# Nanobody variants against a TPP-binding domain

The target is the thiamine pyrophosphate enzyme N-terminal TPP-binding domain-containing protein from Pseudomonadota.

Target sequence, numbered in order from its first residue: MDVHDMIHDRLRETGVTLAATLPDDWVAPLIGRIDRDPEMRHVPVAREAEAIAVCSGAFFGGVRSVAVMGATGLLTCMGELATLNLRHQIPVFIVASRRGSIDDHRVYQEVQGRRTFAVLDAYDFPYHVVERTEDLGCIPDAYEACRLQKRPFVLFLARKLVKGAAA

Starting nanobody, numbered the same way: QVQLQESGGGLVQSGGSLRLSCAASRNSSGIRIYGWYRQAPGNQRELVASIFKYLPNDYVDSVKGRFTISRDIAENTVYLQMNSLNPEDTAVYYCKGGRFYSGDYDDYWGKGTQVTVSS

Predicted structure:
């Protein structure tokens, strides 16, 4: 079974029915599955802050949602996450590609990867990195942690999970 | 029906320790997430600690380093070890279990156990 099918199945298991997405090479196959799923409303957006706003609105409507983006894009919306979601205790569940790990072969992405966690730590935003398919049960757990903590939660998809192990 | 029963509460002096237990009935298979909550008189119930199957344990800031949540799967029991207690920890403590069903989530609550911390 393709890993993107598995991630999509776990999102359905979590009860997510709305996904706000931005393009990212690592999760494009996942986004394609979301787009084809008649049980999910797919909302492609132009800016990461728009995905945060859509999912925040879904929370008030009693709709379970996910924002899908790249880790670099996540950094562009820290202000919105702090001033809307953290300040007002509005949970938002974010699935992000984890760029900039040691196994990401682009220098720019490596620098951003190290600083992303430092930024999240500074805001006390919970996050988790899923690296293996046998650990994808973390998706429903992470969603509920997000709702229990009433703040943004970021689940990072490691390169080896979505691209396979480097040879 | 899942039943959760808390025990281990009581009166303790400031600086002391207590260990709370939450025994889950045998039909509690499928509960993936347990939490401890507390409620002081006149206040809303607040989350204290969570234990997950696939995530690290999590704690509210006021108890980090003092409280530890753990689970004994063989005894079907969740614990809250509470150290360095202070009067602000005085509350009724509740155990909560969460179970997933195909896009749904059920909560189960215990009846609570009183913790009183004297100065």
């Amino acid at each position: 079974m393709d890993v993107h099918d598995m991630i999509h199945d776990r999102l359905r298991e979590t009860g997510v029915t709305l996904a706000a997405t931005l393009p990212d090479d690592w999760v494009a196959p996942l986004i394609g599955r979301i787009d084809r799923d008649p049980e999910m409303r797919h909302v492609p957006v132009a800016r990461e802050a728009e995905a945060i706003a859509v999912c925040s609105g879904a929370f008030f409507g009693g709709v379970r949602s996910v924002a899908v983006m790249g880790a670099t894009g996540l950094l562009t919306c820290m202000g919105e996450l702090a001033t809307l979601n953290l300040r007002h205790q509005i949970p938002v569940f974010i699935v992000a590609s984890r760029r900039g790990s040691i196994d990401d072969h682009r220098v720019y992405q490596e620098v951003q990867g190290r600083r992303t966690f430092a930024v999240l730590d500074a805001y006390d935003f919970p996050y988790h990195v899923v690296e293996r398919t046998e650990d994808l049960g973390c998706i429903p757990d992470a969603y509920e942690a997000c709702r229990l903590q009433k703040r943004p939660f970021v689940l990072f998809l490691a390169r080896k999970l979505v691209k396979g192990a480097a040879a | 029906q899942v039943q959760l029963q808390e025990s281990g509460g009581g009166l303790v002096q400031s600086g002391g320790s207590l260990r709370l237990s939450c025994a889950a009935s045998r039909n509690s298979s499928g509960i993936r997430i347990y939490g401890w909550y507390r409620q002081a008189p006149g206040n809303q119930r607040e989350l204290v600690a969570s234990i997950f199957k696939y995530l690290p344990n999590d704690y509210v800031d006021s108890v980090k380093g003092r409280f530890t949540i753990s689970r004994d799967i063989a005894e079907n029991t969740v614990y809250l070890q509470m150290n360095s207690l202070n009067p602000e920890d005085t509350a009724v403590y509740y155990c909560k279990g969460g179970r997933f069903y195909s896009g749904d989530y059920d909560d189960y609550w215990g009846k609570g156990t009183q913790v009183t911390v004297s100065s």

All structures and binding outcomes here are computed, not measured, and only experiments could confirm them.

## The CDR2 loop and its neighbors

The first variant changed the nanobody's Phe52 to His, and it was strongly disfavored by the calculation, so the starting nanobody remained the running best. Phe52, in CDR2, had rested against the target's Asp141 and Ala145. With His there, the model gave no placement it could trust, so no new contacts can be compared. His is smaller and more polar than Phe, which may have weakened this contact.

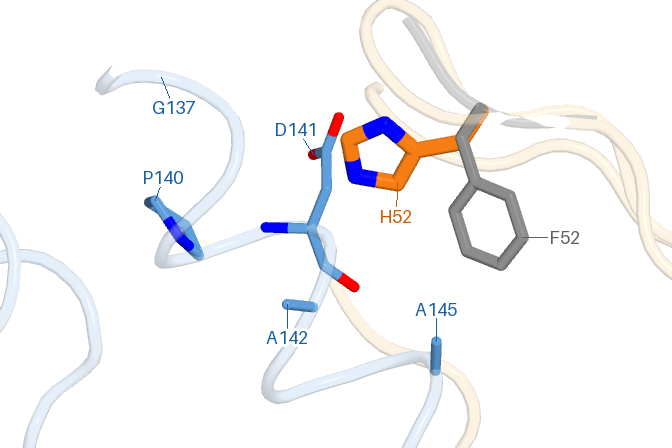
Phe52 to His laid onto the earlier pose, with the old side chain in gray, the new one in orange and the target's Gly137, Pro140, Asp141, Ala142 and Ala145 in blue. Each close-up shows one of several predicted models, with close polar atoms joined by dashes; the text follows the consensus of the predictions, so the two can differ.

The next variant combined four edits: Arg32 to Val in CDR1, Phe52 to Pro in CDR2, and Phe100 to Leu and Gly103 to Asp in CDR3. By the model it was far less likely to bind, and it was set aside. In the running best, Arg32 formed a salt bridge with the target's Asp141, and its side chain hydrogen-bonded to the backbone of the target's Gly137. Phe100 lay against the target's Pro140 and Glu144, while Gly103 shared a backbone hydrogen bond with the target's Glu13. The variant had no reliable pose. Val cannot replace the charge of Arg32, which may have contributed, but the four effects cannot be separated.

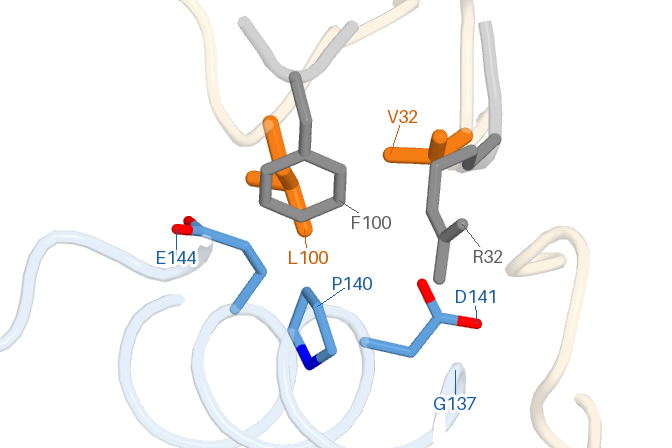
Phe100 to Leu and Arg32 to Val laid onto the earlier pose, near the target's Gly137, Pro140, Asp141 and Glu144.

Tyr54 to Ile was tried alone, and this variant was a much poorer predicted binder; the running best did not change. Tyr54, in CDR2, had touched the target's Gly137, Cys138 and Asp141, and its backbone had hydrogen-bonded to Asp141. No dependable pose showed what Ile did instead. Ile has neither the aromatic ring nor the hydroxyl of Tyr, so the loss of one or both is a likely reason.

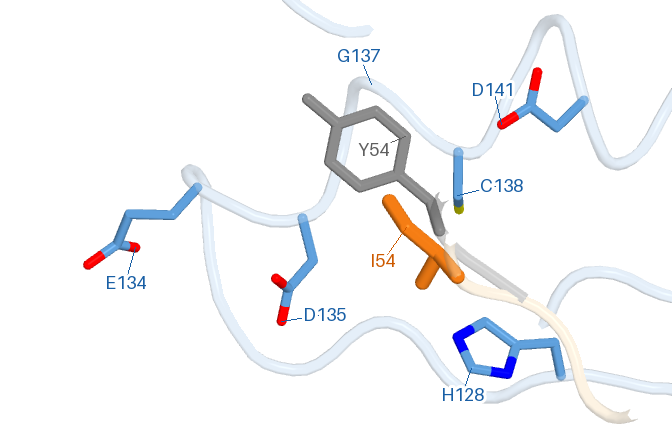
Tyr54 to Ile, with the target's His128, Glu134, Asp135, Gly137, Cys138 and Asp141.

Leu55 to Ile, one position along in CDR2, was favored by the calculation, and this variant became the running best. Leu55 had sat among the target's His128, Asp141, Ala142 and Phe153. Ile55 kept His128, Asp141 and Phe153, gave up Ala142 and gained Cys138. Leu and Ile are equally nonpolar and similar in size, so the difference probably came from the shape of the side chain.

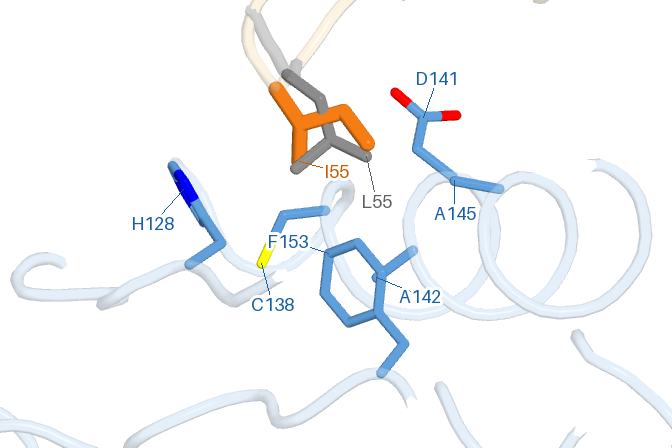
Leu55 to Ile, with the target's His128, Cys138, Asp141, Ala142, Ala145 and Phe153.

Another variant made four edits together: Ser50 to Met, Lys53 to Asn and Tyr54 to Arg in CDR2, and Gly103 to His in CDR3. It was expected to reduce affinity greatly, and Ile55 alone was carried forward. Ser50 had only grazed the target's Leu148, and Gly103 had made light contact with the target's Arg12 to Gly15. Lys53 and Tyr54 each held the target's Asp141 through a backbone hydrogen bond, and Tyr54 also met Asp135, Gly137 and Cys138. The new pose was unreliable. Arg54 brought a positive charge near two target acids, yet that did not rescue the set; losing the aromatic ring may have mattered more.

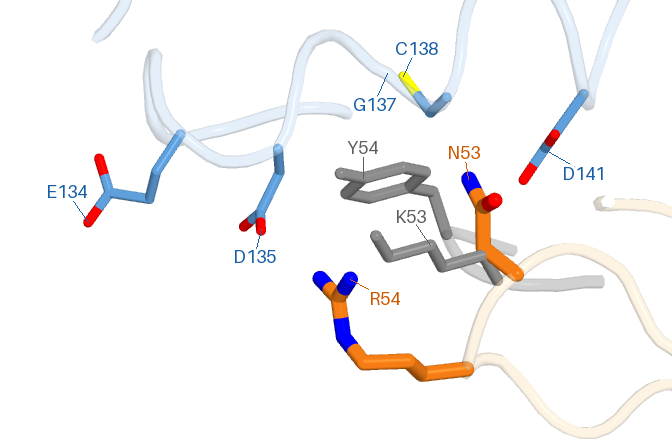
Tyr54 to Arg and Lys53 to Asn laid onto the earlier pose, near the target's Glu134, Asp135, Gly137, Cys138 and Asp141.

## The CDR3 tyrosine at position 105

Tyr105 to Lys was a single edit in CDR3, and the variant was far less likely to bind, by the model. The running best was kept. Tyr105 had lain against the target's Glu144. A positive Lys might have been expected to suit that acid, but the prediction offered no trustworthy pose in which to see such a pairing. Loss of the aromatic surface is a possible reason, though the contacts do not settle it.

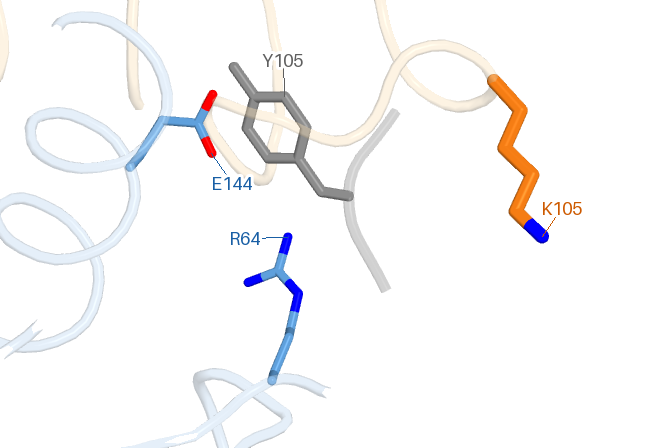
Tyr105 to Lys laid onto the earlier pose, with the target's Arg64 and Glu144.

## The CDR2 edge beside Gln149

Asp58 to Leu, at the far end of CDR2, gave a far better predicted binder, and it became the running best. Asp58 had formed a hydrogen bond with the target's Gln149. Leu58 gave that up and lay against both Leu148 and Gln149 of the target. Elsewhere, the binder's Arg32 gained a salt bridge with the target's Glu13. A nonpolar side chain beside Leu148 probably suited this edge better than a charged one.

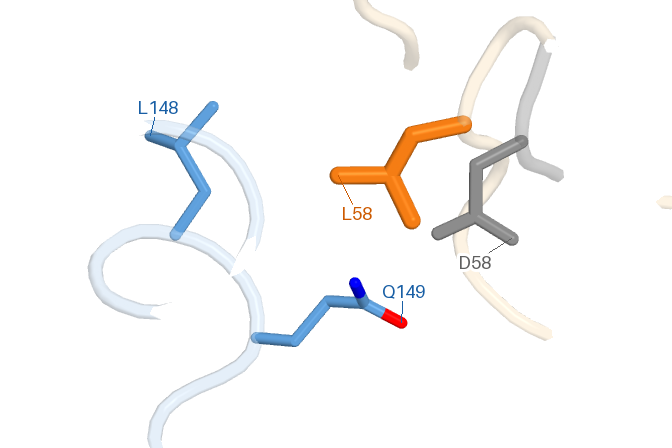
Asp58 to Leu, with the target's Leu148 and Gln149.

Leu58 to Asn then tested a polar, uncharged side chain at the same position, and this variant was disfavored by the calculation. Leu58 was retained. Asn58 still touched the target's Gln149 but no longer reached Leu148, and the salt bridge between the binder's Arg32 and the target's Glu13 disappeared. Asn is more polar than Leu, which may explain the poorer fit beside Leu148.

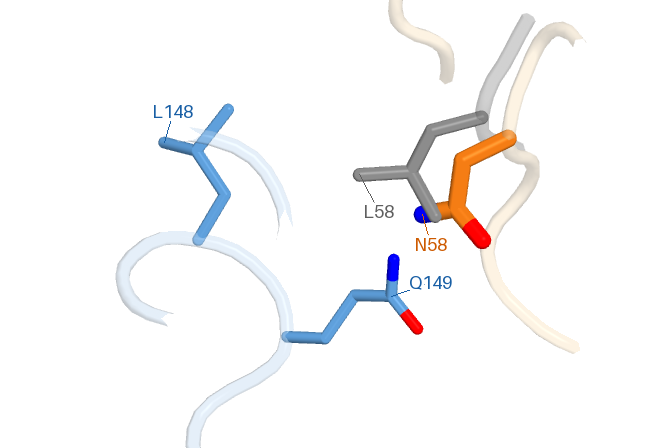
Leu58 to Asn, with the target's Leu148 and Gln149.

Leu58 to Phe kept the position nonpolar but made it larger and aromatic. This variant, too, was a poorer predicted binder, and the running best stood. Phe58 touched the target's Gln149 but not Leu148. Other binder residues compensated in part: Phe52 reached Leu148, and Ile55 met the target's Phe153. The contacts alone do not explain the result, although the greater bulk of Phe may have disturbed the local fit.

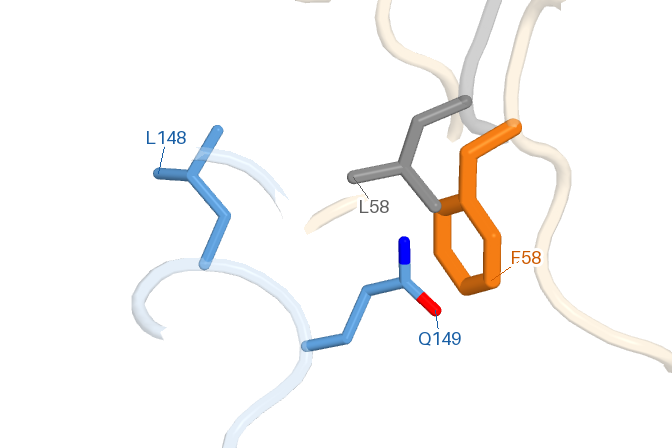
Leu58 to Phe, with the target's Leu148 and Gln149.

## The CDR3 tip

The next variant changed Leu58 to Tyr in CDR2, and Phe100 to Arg, Ser102 to Tyr and Gly103 to Pro in CDR3. It was more likely to bind, by the model, and all four edits were carried forward. The pose shifted. Tyr58 kept the target's Gln149 but not Leu148. Phe100 had touched the target's Thr14, Pro140 and Glu144; Arg100 kept Pro140 and formed a salt bridge with Asp141. Tyr102 only skimmed Gly15, and Pro103 made no steady contact. The binder's Tyr34 now met the target's Glu144 and Leu148, Leu47 met Gln149, and Arg32 lost its earlier contacts. The new charge pairing at position 100 may have helped, but the gain belongs to the set.

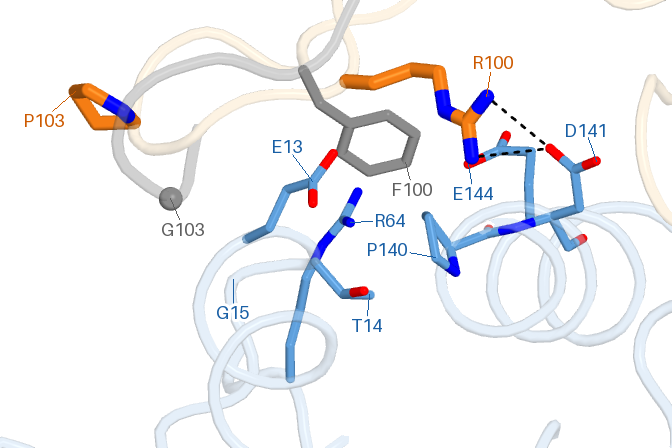
Phe100 to Arg and Gly103 to Pro, near the target's Glu13, Thr14, Gly15, Arg64, Pro140, Asp141 and Glu144.

Phe52 to Val, Tyr54 to Thr, Arg100 to Lys and Tyr105 to Glu were then made together. The calculation strongly disfavored this variant, and none of its edits was kept. Phe52 had touched the target's Asp141, Glu144 and Ala145, Tyr54 still held Asp141 and its neighbors, and Tyr105 now rested against Arg64. No firm pose emerged. Lys100 preserved the positive charge, so charge loss there cannot be the reason; the set did remove three aromatic rings, a plausible shared cause.

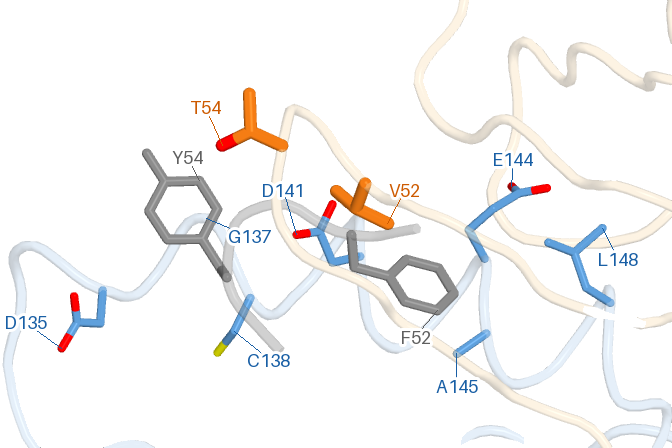
Tyr54 to Thr and Phe52 to Val laid onto the earlier pose, near the target's Asp135, Gly137, Cys138, Asp141, Glu144, Ala145 and Leu148.

## CDR1 alongside CDR2 and CDR3

A variant with Arg32 to Lys and Tyr34 to Phe in CDR1, Tyr58 to Glu in CDR2 and Arg100 to His in CDR3 was expected to reduce affinity greatly. The running best was unchanged. In it, Arg32 made only slight contact with the target's Asp141, Tyr34 touched Glu144 and Leu148, Tyr58 met Gln149, and Arg100 paired with Asp141. The variant's pose was too uncertain to show which of these survived. Weaker positive charge at position 100 may have played a part, but no single edit can be blamed.

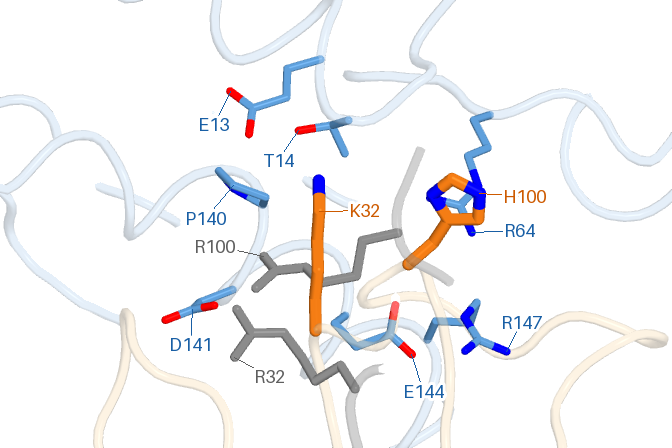
Arg100 to His and Arg32 to Lys laid onto the earlier pose, near the target's Glu13, Thr14, Arg64, Pro140, Asp141, Glu144 and Arg147.

Arg32 to Leu, Tyr54 to Phe, Ile55 to Leu and Tyr58 to Thr came next as a set. This variant was a far poorer predicted binder, and it was dropped. Ile55 had been settled among the target's His128, Cys138, Asp141 and Phe153, with Tyr54 beside it and Tyr58 against Gln149. Again there was no pose worth reading for contacts. The return to Leu55 agrees with the earlier preference for Ile, but the set does not isolate it.

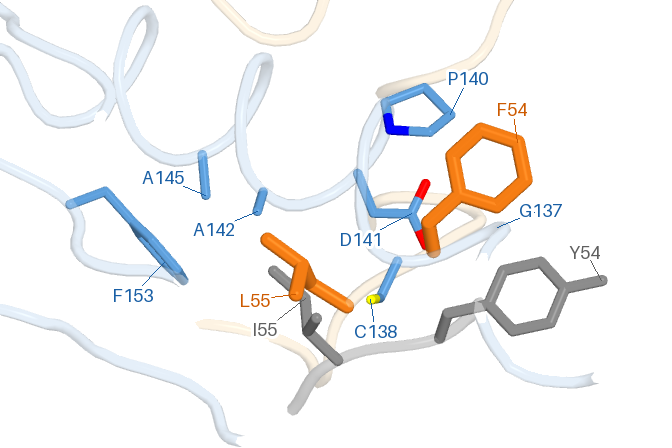
Tyr54 to Phe and Ile55 to Leu laid onto the earlier pose, near the target's Gly137, Cys138, Pro140, Asp141, Ala142, Ala145 and Phe153.

With Tyr34 to Phe, Asn57 to Pro, Arg100 to Tyr and Tyr102 to Gly, the next variant was less likely to bind, by the model, though it did not fall as far as the previous one. The running best held. Phe34 lost steady contact with the target, and Tyr100 touched Pro140 and Glu144 but could not keep the salt bridge with Asp141. Position 57 made no steady contact before or after. The binder's Arg32 regained its side-chain hydrogen bond to the backbone of the target's Gly137. Losing the charge pairing at position 100 is a reasonable partial explanation.

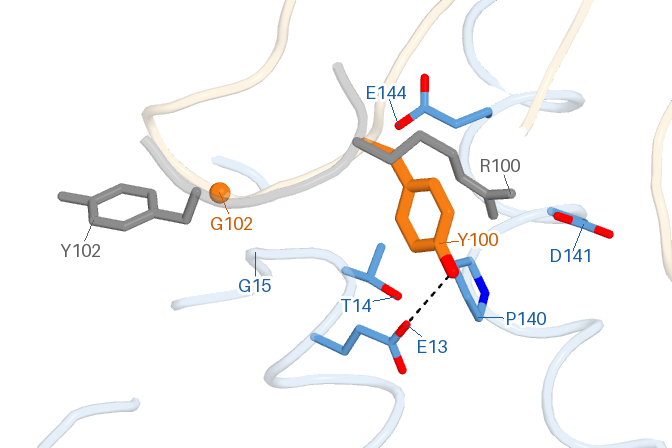
Arg100 to Tyr and Tyr102 to Gly, near the target's Glu13, Thr14, Gly15, Pro140, Asp141 and Glu144.

Tyr34 to Asn, Tyr54 to Phe, Tyr102 to Leu and Tyr105 to His formed another set, and the calculation strongly disfavored it. Nothing was carried forward. Phe54 kept every listed contact of Tyr54, including the backbone hydrogen bond to the target's Asp141. Asn34 hydrogen-bonded to Glu144 but lost Leu148, and Leu102 gained a backbone hydrogen bond to Arg64. His105 made no steady contact, and the salt bridge between the binder's Asp107 and the target's Arg147 was gone. That lost charge pairing may have contributed.

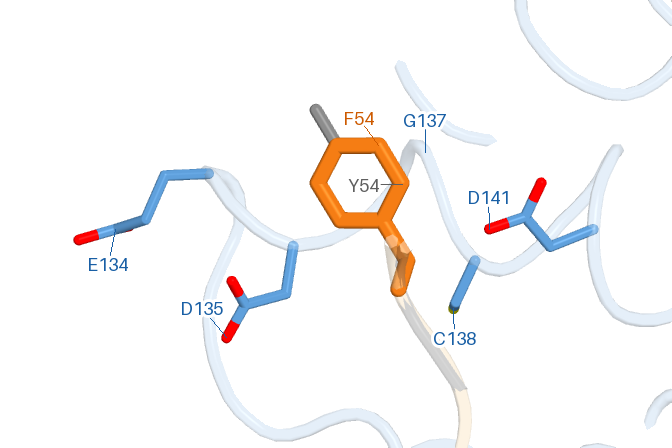
Tyr54 to Phe, with the target's Glu134, Asp135, Gly137, Cys138 and Asp141.

## Single edits at positions 105, 58 and 53

Tyr105 to Phe, made alone, left the prediction essentially level, and the running best kept its Tyr. Phe105 still rested against the target's Arg64 and also touched Thr14 and Gly15. The two side chains differ only by a hydroxyl, so that group probably counted for little here, while the aromatic ring they share was enough.

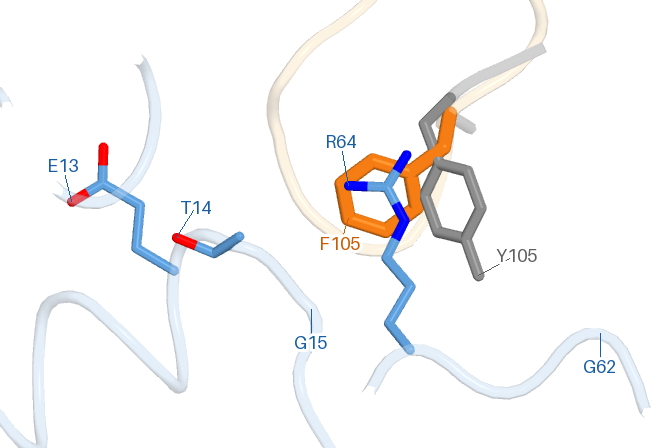
Tyr105 to Phe, with the target's Glu13, Thr14, Gly15, Gly62 and Arg64.

Tyr58 to Glu, this time on its own, was far less likely to bind, by the model, and Tyr58 stayed. Tyr58 had lain against the target's Gln149; the variant had no dependable pose. Glu replaced an aromatic ring with a negative charge, which was probably unwelcome at this edge, in line with the earlier gain when Asp58 was removed.

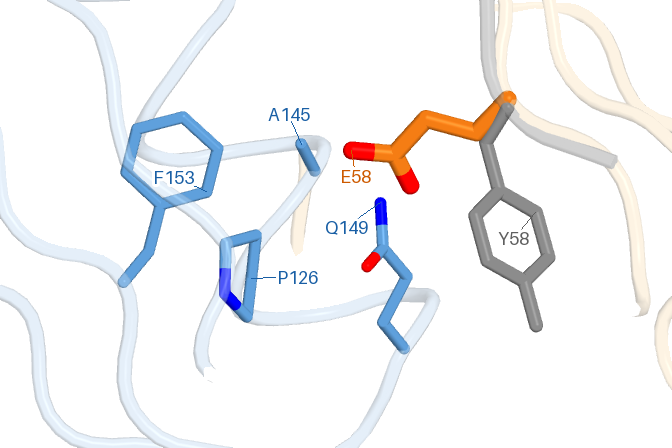
Tyr58 to Glu laid onto the earlier pose, with the target's Pro126, Ala145, Gln149 and Phe153.

Lys53 to Tyr was a poorer predicted binder, and Lys53 was kept. Tyr53 preserved the backbone hydrogen bond to the target's Asp141, and the side chain of the binder's Tyr105 even gained one to the backbone of Gly15. The listed contacts therefore do not explain the loss. One possibility is that the positive charge of Lys53 was useful near the acidic Asp141.

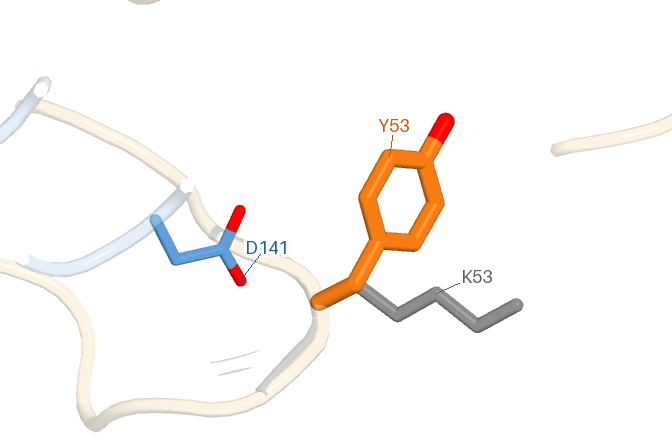
Lys53 to Tyr, with the target's Asp141.

## The final design

The overall best was the variant that brought in Tyr58, Arg100, Tyr102 and Pro103, on top of the earlier Ile55. It was a far better predicted binder than the starting nanobody, with a confidently modelled interface.

Final nanobody sequence: QVQLQESGGGLVQSGGSLRLSCAASRNSSGIRIYGWYRQAPGNQRELVASIFKYIPNYYVDSVKGRFTISRDIAENTVYLQMNSLNPEDTAVYYCKGGRRYYPDYDDYWGKGTQVTVSS

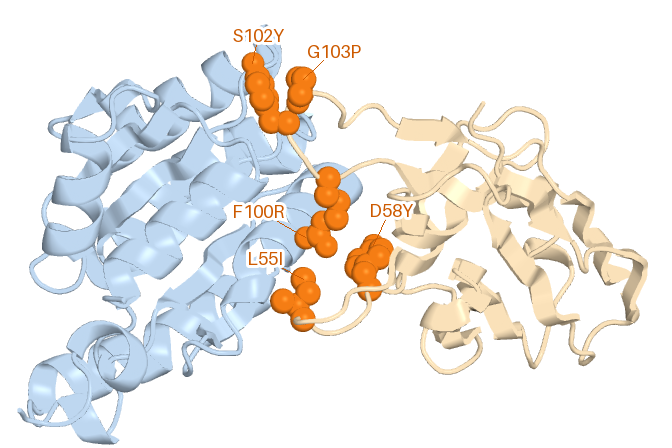
The whole final complex, with the target in pale blue, the binder in pale orange and the side chains that differ from the start as orange spheres.

## What this target wants from a binder

The predictions favor a CDR2 loop that fills the surface around the target's Asp141. At position 52 they favor Phe: His alone was much worse, and Pro and Val failed within sets. At 54 they favor Tyr over Ile; Phe appeared only in failed sets, so the value of the hydroxyl is unresolved. At 55, Ile was preferred to Leu. At 53, Lys was preferred to Tyr, for reasons the contacts leave open.

Position 58, beside Leu148 and Gln149, should avoid a negative charge. Leu far surpassed Asp and also beat Asn and Phe, while Glu was much worse than Tyr. Tyr arrived with other edits, so whether it improves on Leu is unknown.

In CDR3, the predictions favor an aromatic side chain at 105, where Tyr and Phe were equivalent and Lys was much worse. Arg at 100 can pair with Asp141, and Lys, His and Tyr there all appeared in weaker variants, but always alongside other edits. The separate value of Tyr102 and Pro103 is likewise unknown. Tyr34, against Glu144 and Leu148, and Asp107, paired with Arg147, look worth keeping, though neither was tested alone.